# A nanobody against a Zoogloeaceae oxidoreductase

The surface this nanobody covers is a helix and its neighboring strands and loops, where exposed tryptophans and prolines mix with charged and polar side chains. It belongs to a Zoogloeaceae oxidoreductase probably involved in sulfite reduction, and the sequence may represent a single domain. All structures and binding outcomes here are computational estimates, and none has been measured.

Target: MGTVIKINEGIVEDAAQLVPLARWLEWREAGQVPHPGSGVWLEPDDDFDALLPDLDRLTLIAVNFPVFTDGRGYSVARLLRERHGYRRELRAVGDVLRDQLYFMRRCGFDAFALRADQDAELALRAFDDYSVSYQ

Starting nanobody: EVQLQASGGGLVQPGGSLRLSCAASGILVSDAIMSWYRQAPGKQREVVATILDDGQTLYQDSVEGRFTISRDMAKNTVYLQMNSLKPEDTAVYFCNALIVDDRVREYWGQGTQVTVSS

Numbering is sequential along each chain rather than by an antibody scheme. At the outset, the nanobody's CDR3 lies over target Leu18, Pro20 and Trp41, its framework meets the helix bearing Arg23, Glu26 and Trp27, and CDR2 reaches Trp27 and the loop from Gln32 to His35. Every replacement is in the nanobody, and each candidate is made from and compared with the current lead, initially the starting design.

## CDR3 over the strands

R103L replaces a CDR3 arginine that only grazes target Trp41. It is predicted to weaken binding. No reliable pose emerges, and so faint an original contact does not explain the loss.

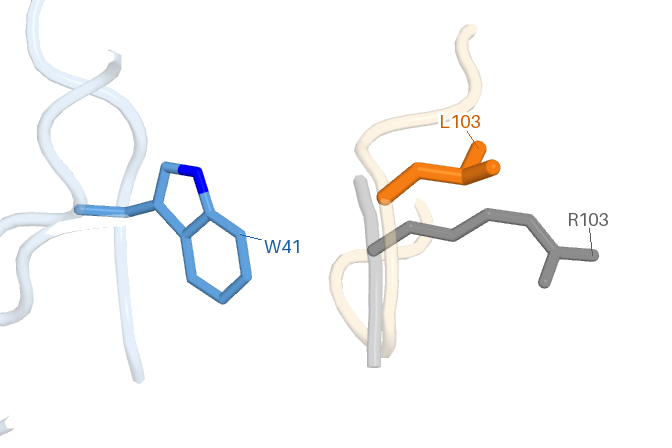
R103L beside target Trp41, with the old side chain gray, the new one orange and target residues blue, as in all close-ups. These views use one predicted model apiece and draw its polar contacts as dashes; the discussion ignores those that don't recur across predictions.

R103F puts an aromatic ring at the same position near target Trp41. Predicted binding again weakens, with the placement uncertain. Both replacements remove a charge, so the exposed loop may prefer a polar residue here.

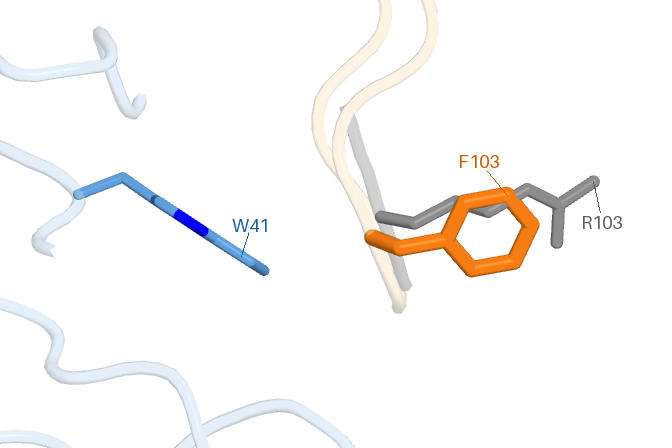
R103F beside target Trp41.

V100L lengthens the CDR3 valine that rests on target Leu18, Pro20 and Trp41. This is predicted to weaken binding. The complex cannot be placed with confidence; perhaps compact valine already fills the available space.

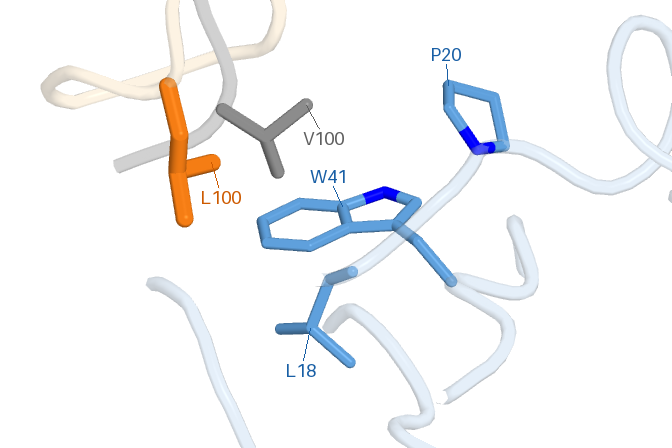
V100L laid onto the earlier pose, with target Leu18, Pro20 and Trp41.

L98W enlarges a CDR3 leucine lying against target Pro20 and Arg23. Weaker binding is predicted. Without a dependable pose, I can only suspect that the rigid indole crowds this junction of strand and helix.

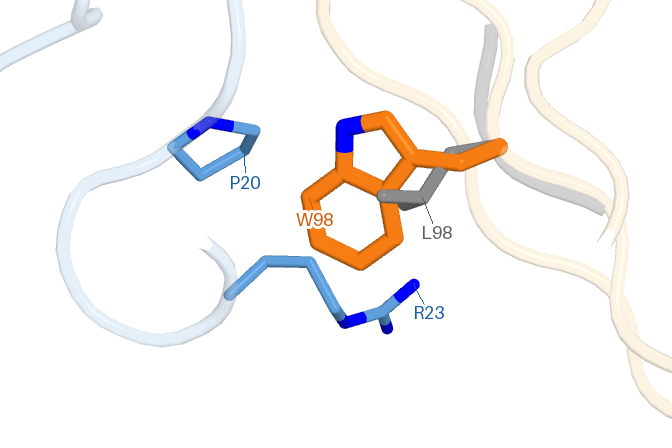
L98W laid onto the earlier pose, with target Pro20 and Arg23.

## CDR2 and the loop after the helix

Q56E swaps amide for carboxylate on a CDR2 residue that leans on target His35. The replacement is predicted to strengthen binding and becomes the current lead. Glu56 keeps the packing and adds a hydrogen bond to His35, probably because a carboxylate is a good acceptor for the imidazole.

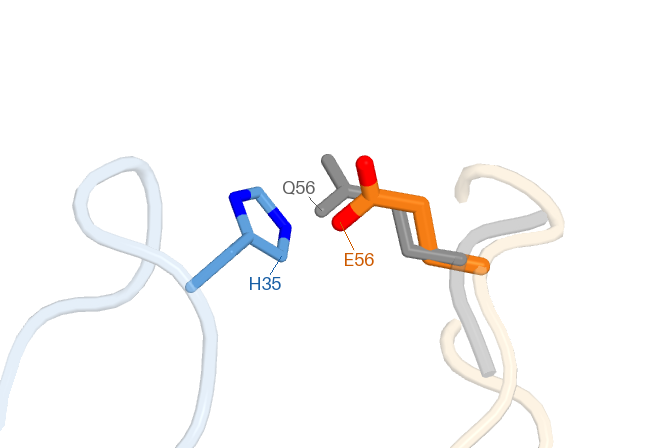
Q56E beside target His35.

Y59T shrinks a CDR2 tyrosine that, in the current lead, just brushes target Gln32. It is predicted to weaken binding greatly, and no convincing pose remains. The contact hardly accounts for this; the ring may instead support the nanobody's own structure.

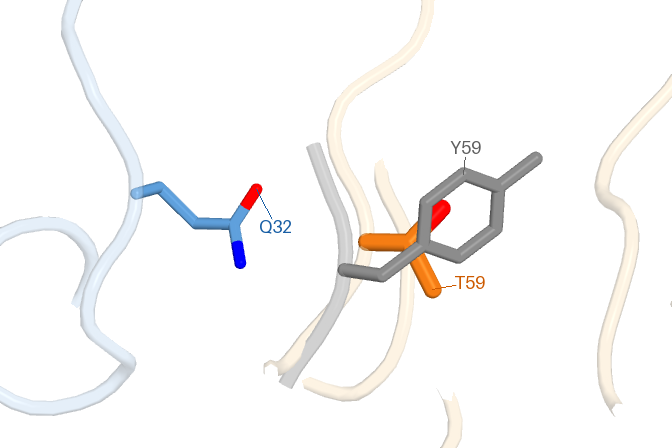
Y59T near target Gln32.

L58D puts a charge in place of the CDR2 leucine nestled against target Trp27, Gln32 and Pro34. Predicted binding weakens sharply. Asp58 retains Gln32 and hydrogen-bonds to the target's Val33 backbone, but leaves Trp27 and Pro34. Elsewhere, nanobody Leu52 gains target His35 and Asp53 and Asp54 bond to target Gln17, while Ile33 loses Gln17 and Leu98 loses target Arg23. The new polar contacts apparently cannot repay the lost hydrophobic packing.

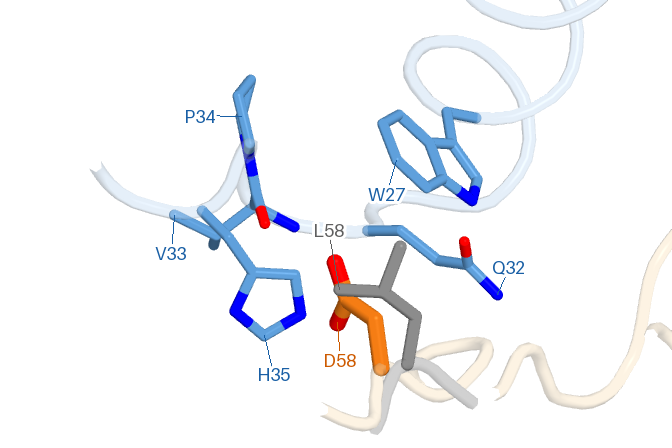
L58D with target Trp27, Gln32, Val33, Pro34 and His35.

E56H replaces the glutamate that packs and hydrogen-bonds with target His35. A large weakening of binding is predicted, with no trustworthy pose. Histidine may lack the reach and flexibility of glutamine and glutamate, as well as the latter's charge.

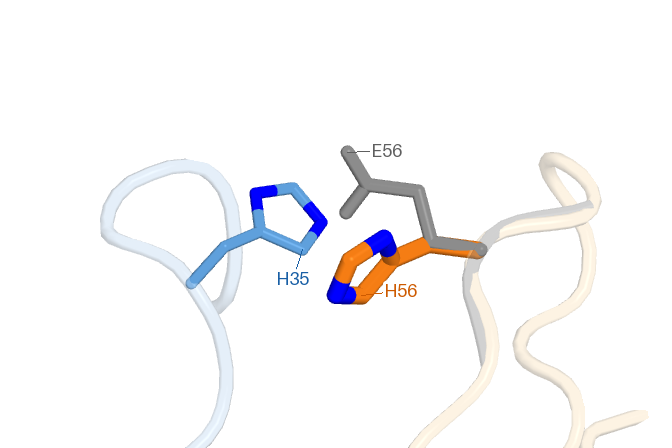
E56H laid onto the earlier pose, with target His35.

## CDR3 around target Pro20 and Trp41

R103F/V104A changes both the arginine skimming target Trp41 and the valine seated on Pro20 and Trp41. The pair is predicted to weaken binding. Phe103 takes over that patch, Ala104 makes no lasting contact, and nanobody Val100 loses Pro20. Hydrogen bonds appear from nanobody Asp53 to target Gln17 and from Glu56 to the target's His35 backbone. The ring seems a poor substitute for the valines' packing, though alanine's own effect is not isolated.

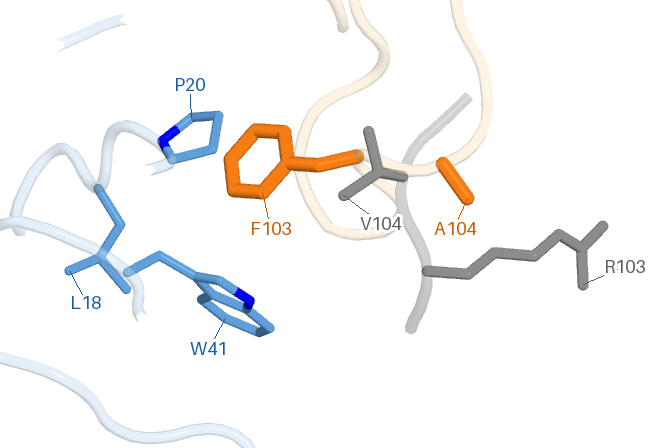
R103F/V104A with the old binder laid onto the new pose, showing target Leu18, Pro20 and Trp41.

V104N alone turns the valine on target Pro20 and Trp41 polar. It is predicted to weaken binding. Asn104 abandons both for a hydrogen bond to target Glu43, and nanobody Glu56 again reaches the His35 backbone. An exposed hydrogen bond is probably worth less than covering those rings.

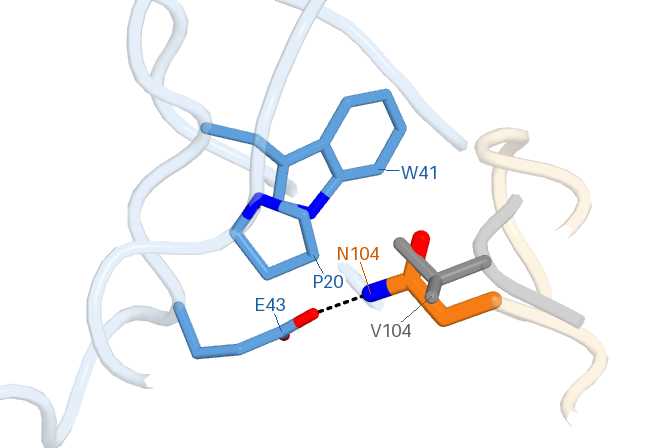
V104N with target Pro20, Trp41 and Glu43.

S35Q/V104W enlarges both a CDR1 serine that scarcely reaches target Arg23 and the same valine on Pro20 and Trp41. Together they are predicted to weaken binding severely. The pose is unresolved, and either larger side chain could be causing crowding.

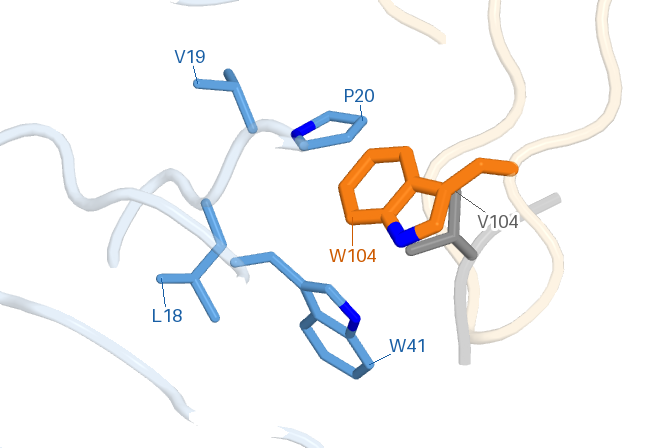
V104W with target Leu18, Val19, Pro20 and Trp41.

V100F brings a ring to the valine position on target Leu18, Pro20 and Trp41. Much weaker binding is predicted, without a settled pose. Since leucine also loses, and phenylalanine loses more, limited room is the likely explanation.

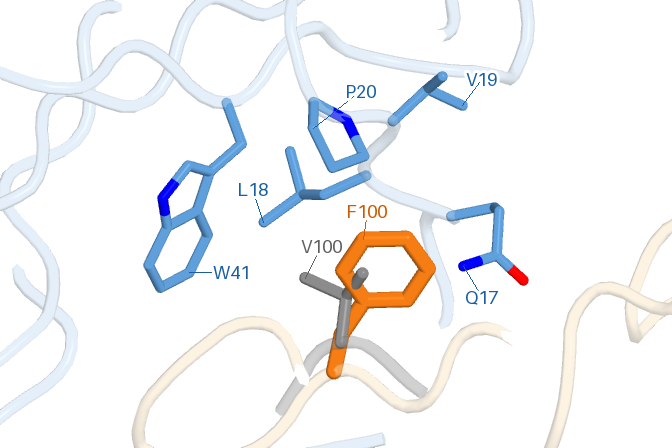
V100F laid onto the earlier pose, with target Gln17, Leu18, Val19, Pro20 and Trp41.

## Around the rim and the helix

M34V/D102Y changes a CDR1 methionine with no regular target contact and a CDR3 aspartate at the fringe of target Trp41 and Gly94. This candidate is predicted to strengthen binding and takes over as the current lead. Val34 stays off the target and Tyr102 remains marginal. Nanobody Glu56 gains the hydrogen bond to the target's His35 backbone, but so did losing candidates. The contacts leave the gain unexplained, and neither replacement can be credited alone.

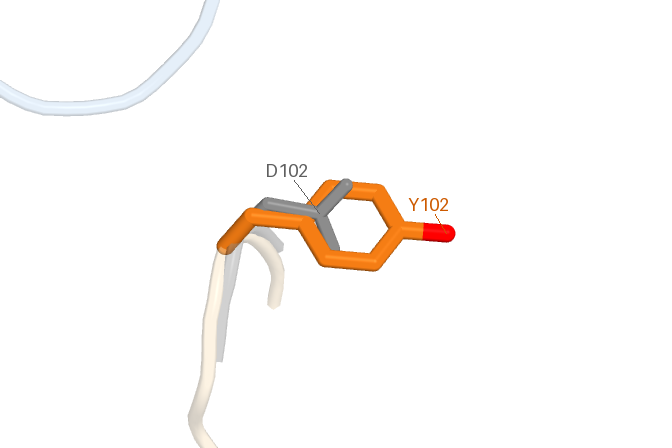
D102Y, with no target residue close enough to be drawn.

N96I replaces a CDR3 asparagine that hydrogen-bonded to target Arg23 at the start and touches it only lightly in the current lead. It is predicted to weaken binding substantially. No credible pose results; a branched hydrocarbon may be unwelcome beside the arginine's charged tip.

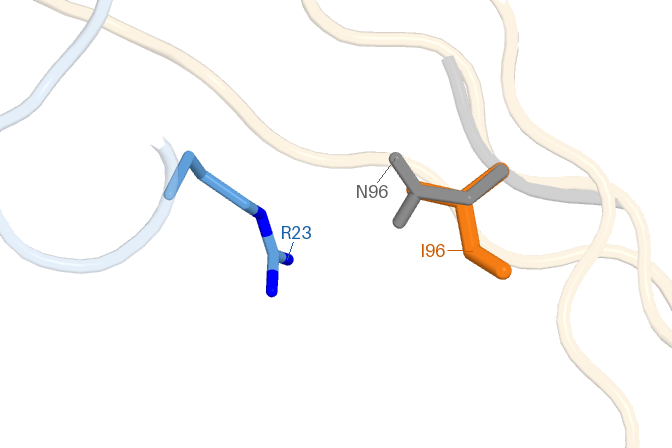
N96I laid onto the earlier pose, with target Arg23.

## CDR1, CDR2 and the edge near target Gln17

D53G removes the side chain from a CDR2 residue whose backbone hydrogen-bonds to target Gln17. Predicted binding strengthens, making this the current lead. The backbone bond survives, while nanobody Ile33 and Leu52 no longer pack against target Trp27. With no contact gained, the cause is unclear, but glycine may ease the turn or remove an unhelpful charge.

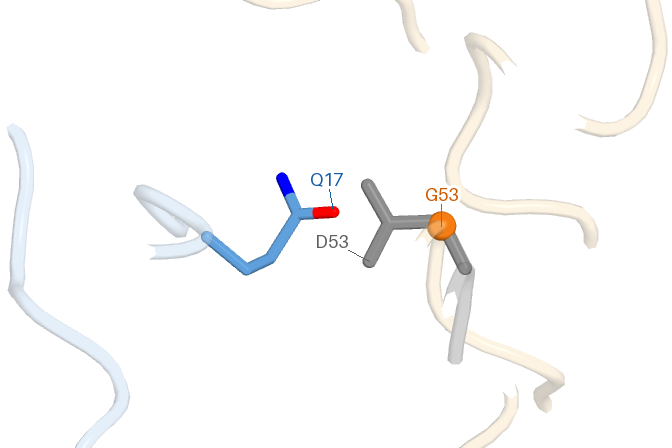
D53G beside target Gln17.

I33F enlarges the CDR1 isoleucine resting on target Gln17 and Val19. It is predicted to weaken binding. Phe33 additionally reaches target Leu18 and Trp27, nanobody Val47 and Thr50 gain target Gln32, and Leu52 regains Trp27. However, nanobody Thr50, Glu64 and Asn96 lose their hydrogen bonds to target Trp27, Gln32 and Arg23, respectively. The ring probably nudges the interface out of register.

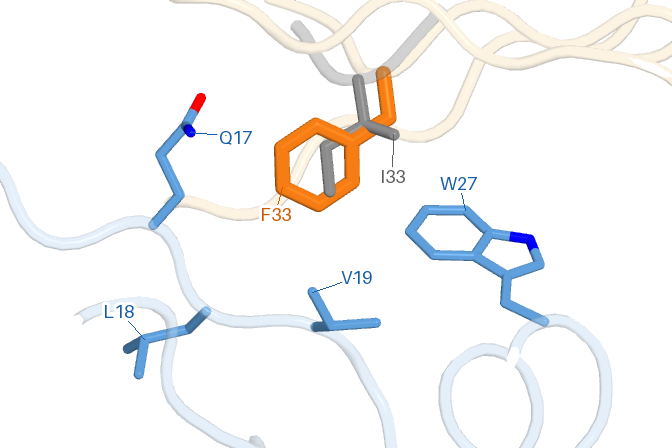
I33F with target Gln17, Leu18, Val19 and Trp27.

L52Y replaces a CDR2 leucine loosely adjoining target Gln17, Pro34 and Ser38. The prediction is weaker binding. Tyr52 settles on target His35 and Ser38, while nanobody Ile33 and Tyr37 gain target Trp27 and Val47 gains Gln32. Meanwhile, nanobody Tyr37 and Thr50 lose hydrogen bonds to target Arg23 and Trp27, and Glu56 leaves Pro34. Added bulk again seems to disturb better contacts.

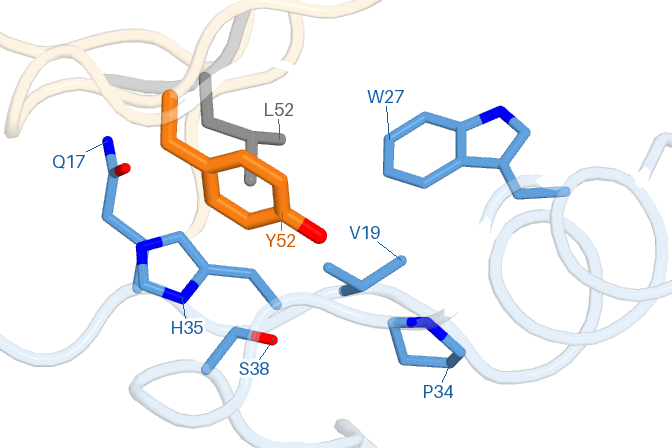
L52Y with target Gln17, Val19, Trp27, Pro34, His35 and Ser38.

## The CDR3 tip

D101V replaces an aspartate in glancing contact with target Trp41. It is predicted to weaken binding. Val101 finds no consistent partner on the target, so the loss may reflect a turn that suits aspartate better.

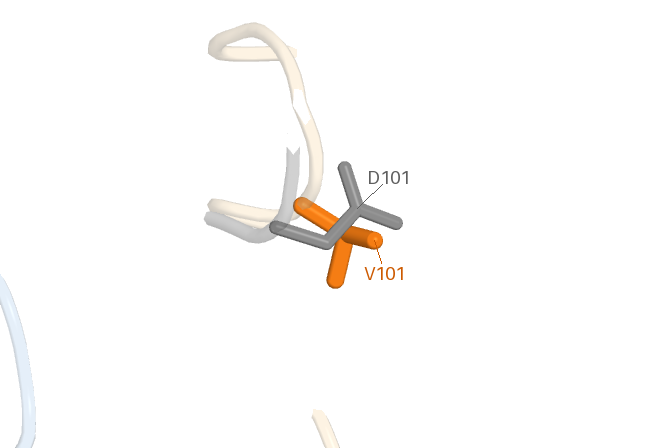
D101V, with no target residue close enough to be drawn.

## What this surface asks of a binder

The best design carries M34V/D53G/Q56E/D102Y. It is predicted to bind far more strongly than the start, and its modelled interface is confident.

Final nanobody: EVQLQASGGGLVQPGGSLRLSCAASGILVSDAIVSWYRQAPGKQREVVATILGDGETLYQDSVEGRFTISRDMAKNTVYLQMNSLKPEDTAVYFCNALIVDYRVREYWGQGTQVTVSS

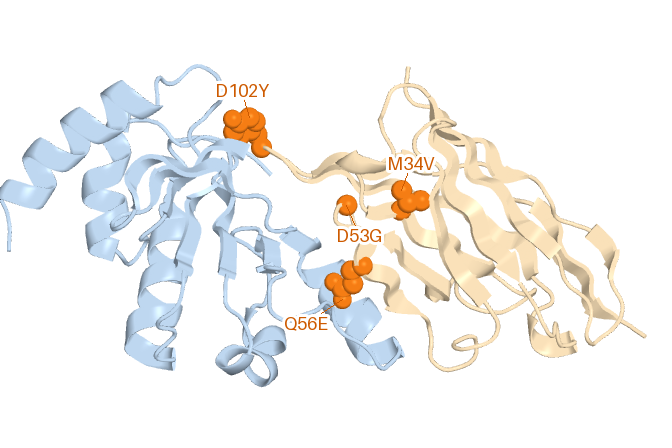
The final complex, with the target pale blue, the nanobody pale orange and side chains that differ from the start as orange spheres.

The predictions favor modestly sized hydrophobic side chains on the target's exposed rings: nanobody Val100 and Val104 on Pro20 and Trp41, Leu98 on Pro20 and Arg23, and Leu58 on Trp27 and Pro34. Ile33 similarly suits target Gln17 and Val19.

Around the target helix, the model retains polar partners: nanobody Tyr37, Asn96 and a salt bridge from Glu106 for Arg23, Tyr37 for Glu26, and Thr50 for Trp27. Of these, only Asn96 was tested. Glutamate is favored at nanobody position 56, beside target His35, and glycine at 53, whose backbone binds Gln17. Tyr59, whose backbone bonds to target Gln32, is worth keeping.

The predictions argue against extra bulk at nanobody positions 33, 52, 98 and 100, polar residues at 58 and 104, and hydrophobic replacements at 96, 101 and 103. On this surface, new contacts tend not to pay when they displace existing packing or hydrogen bonds.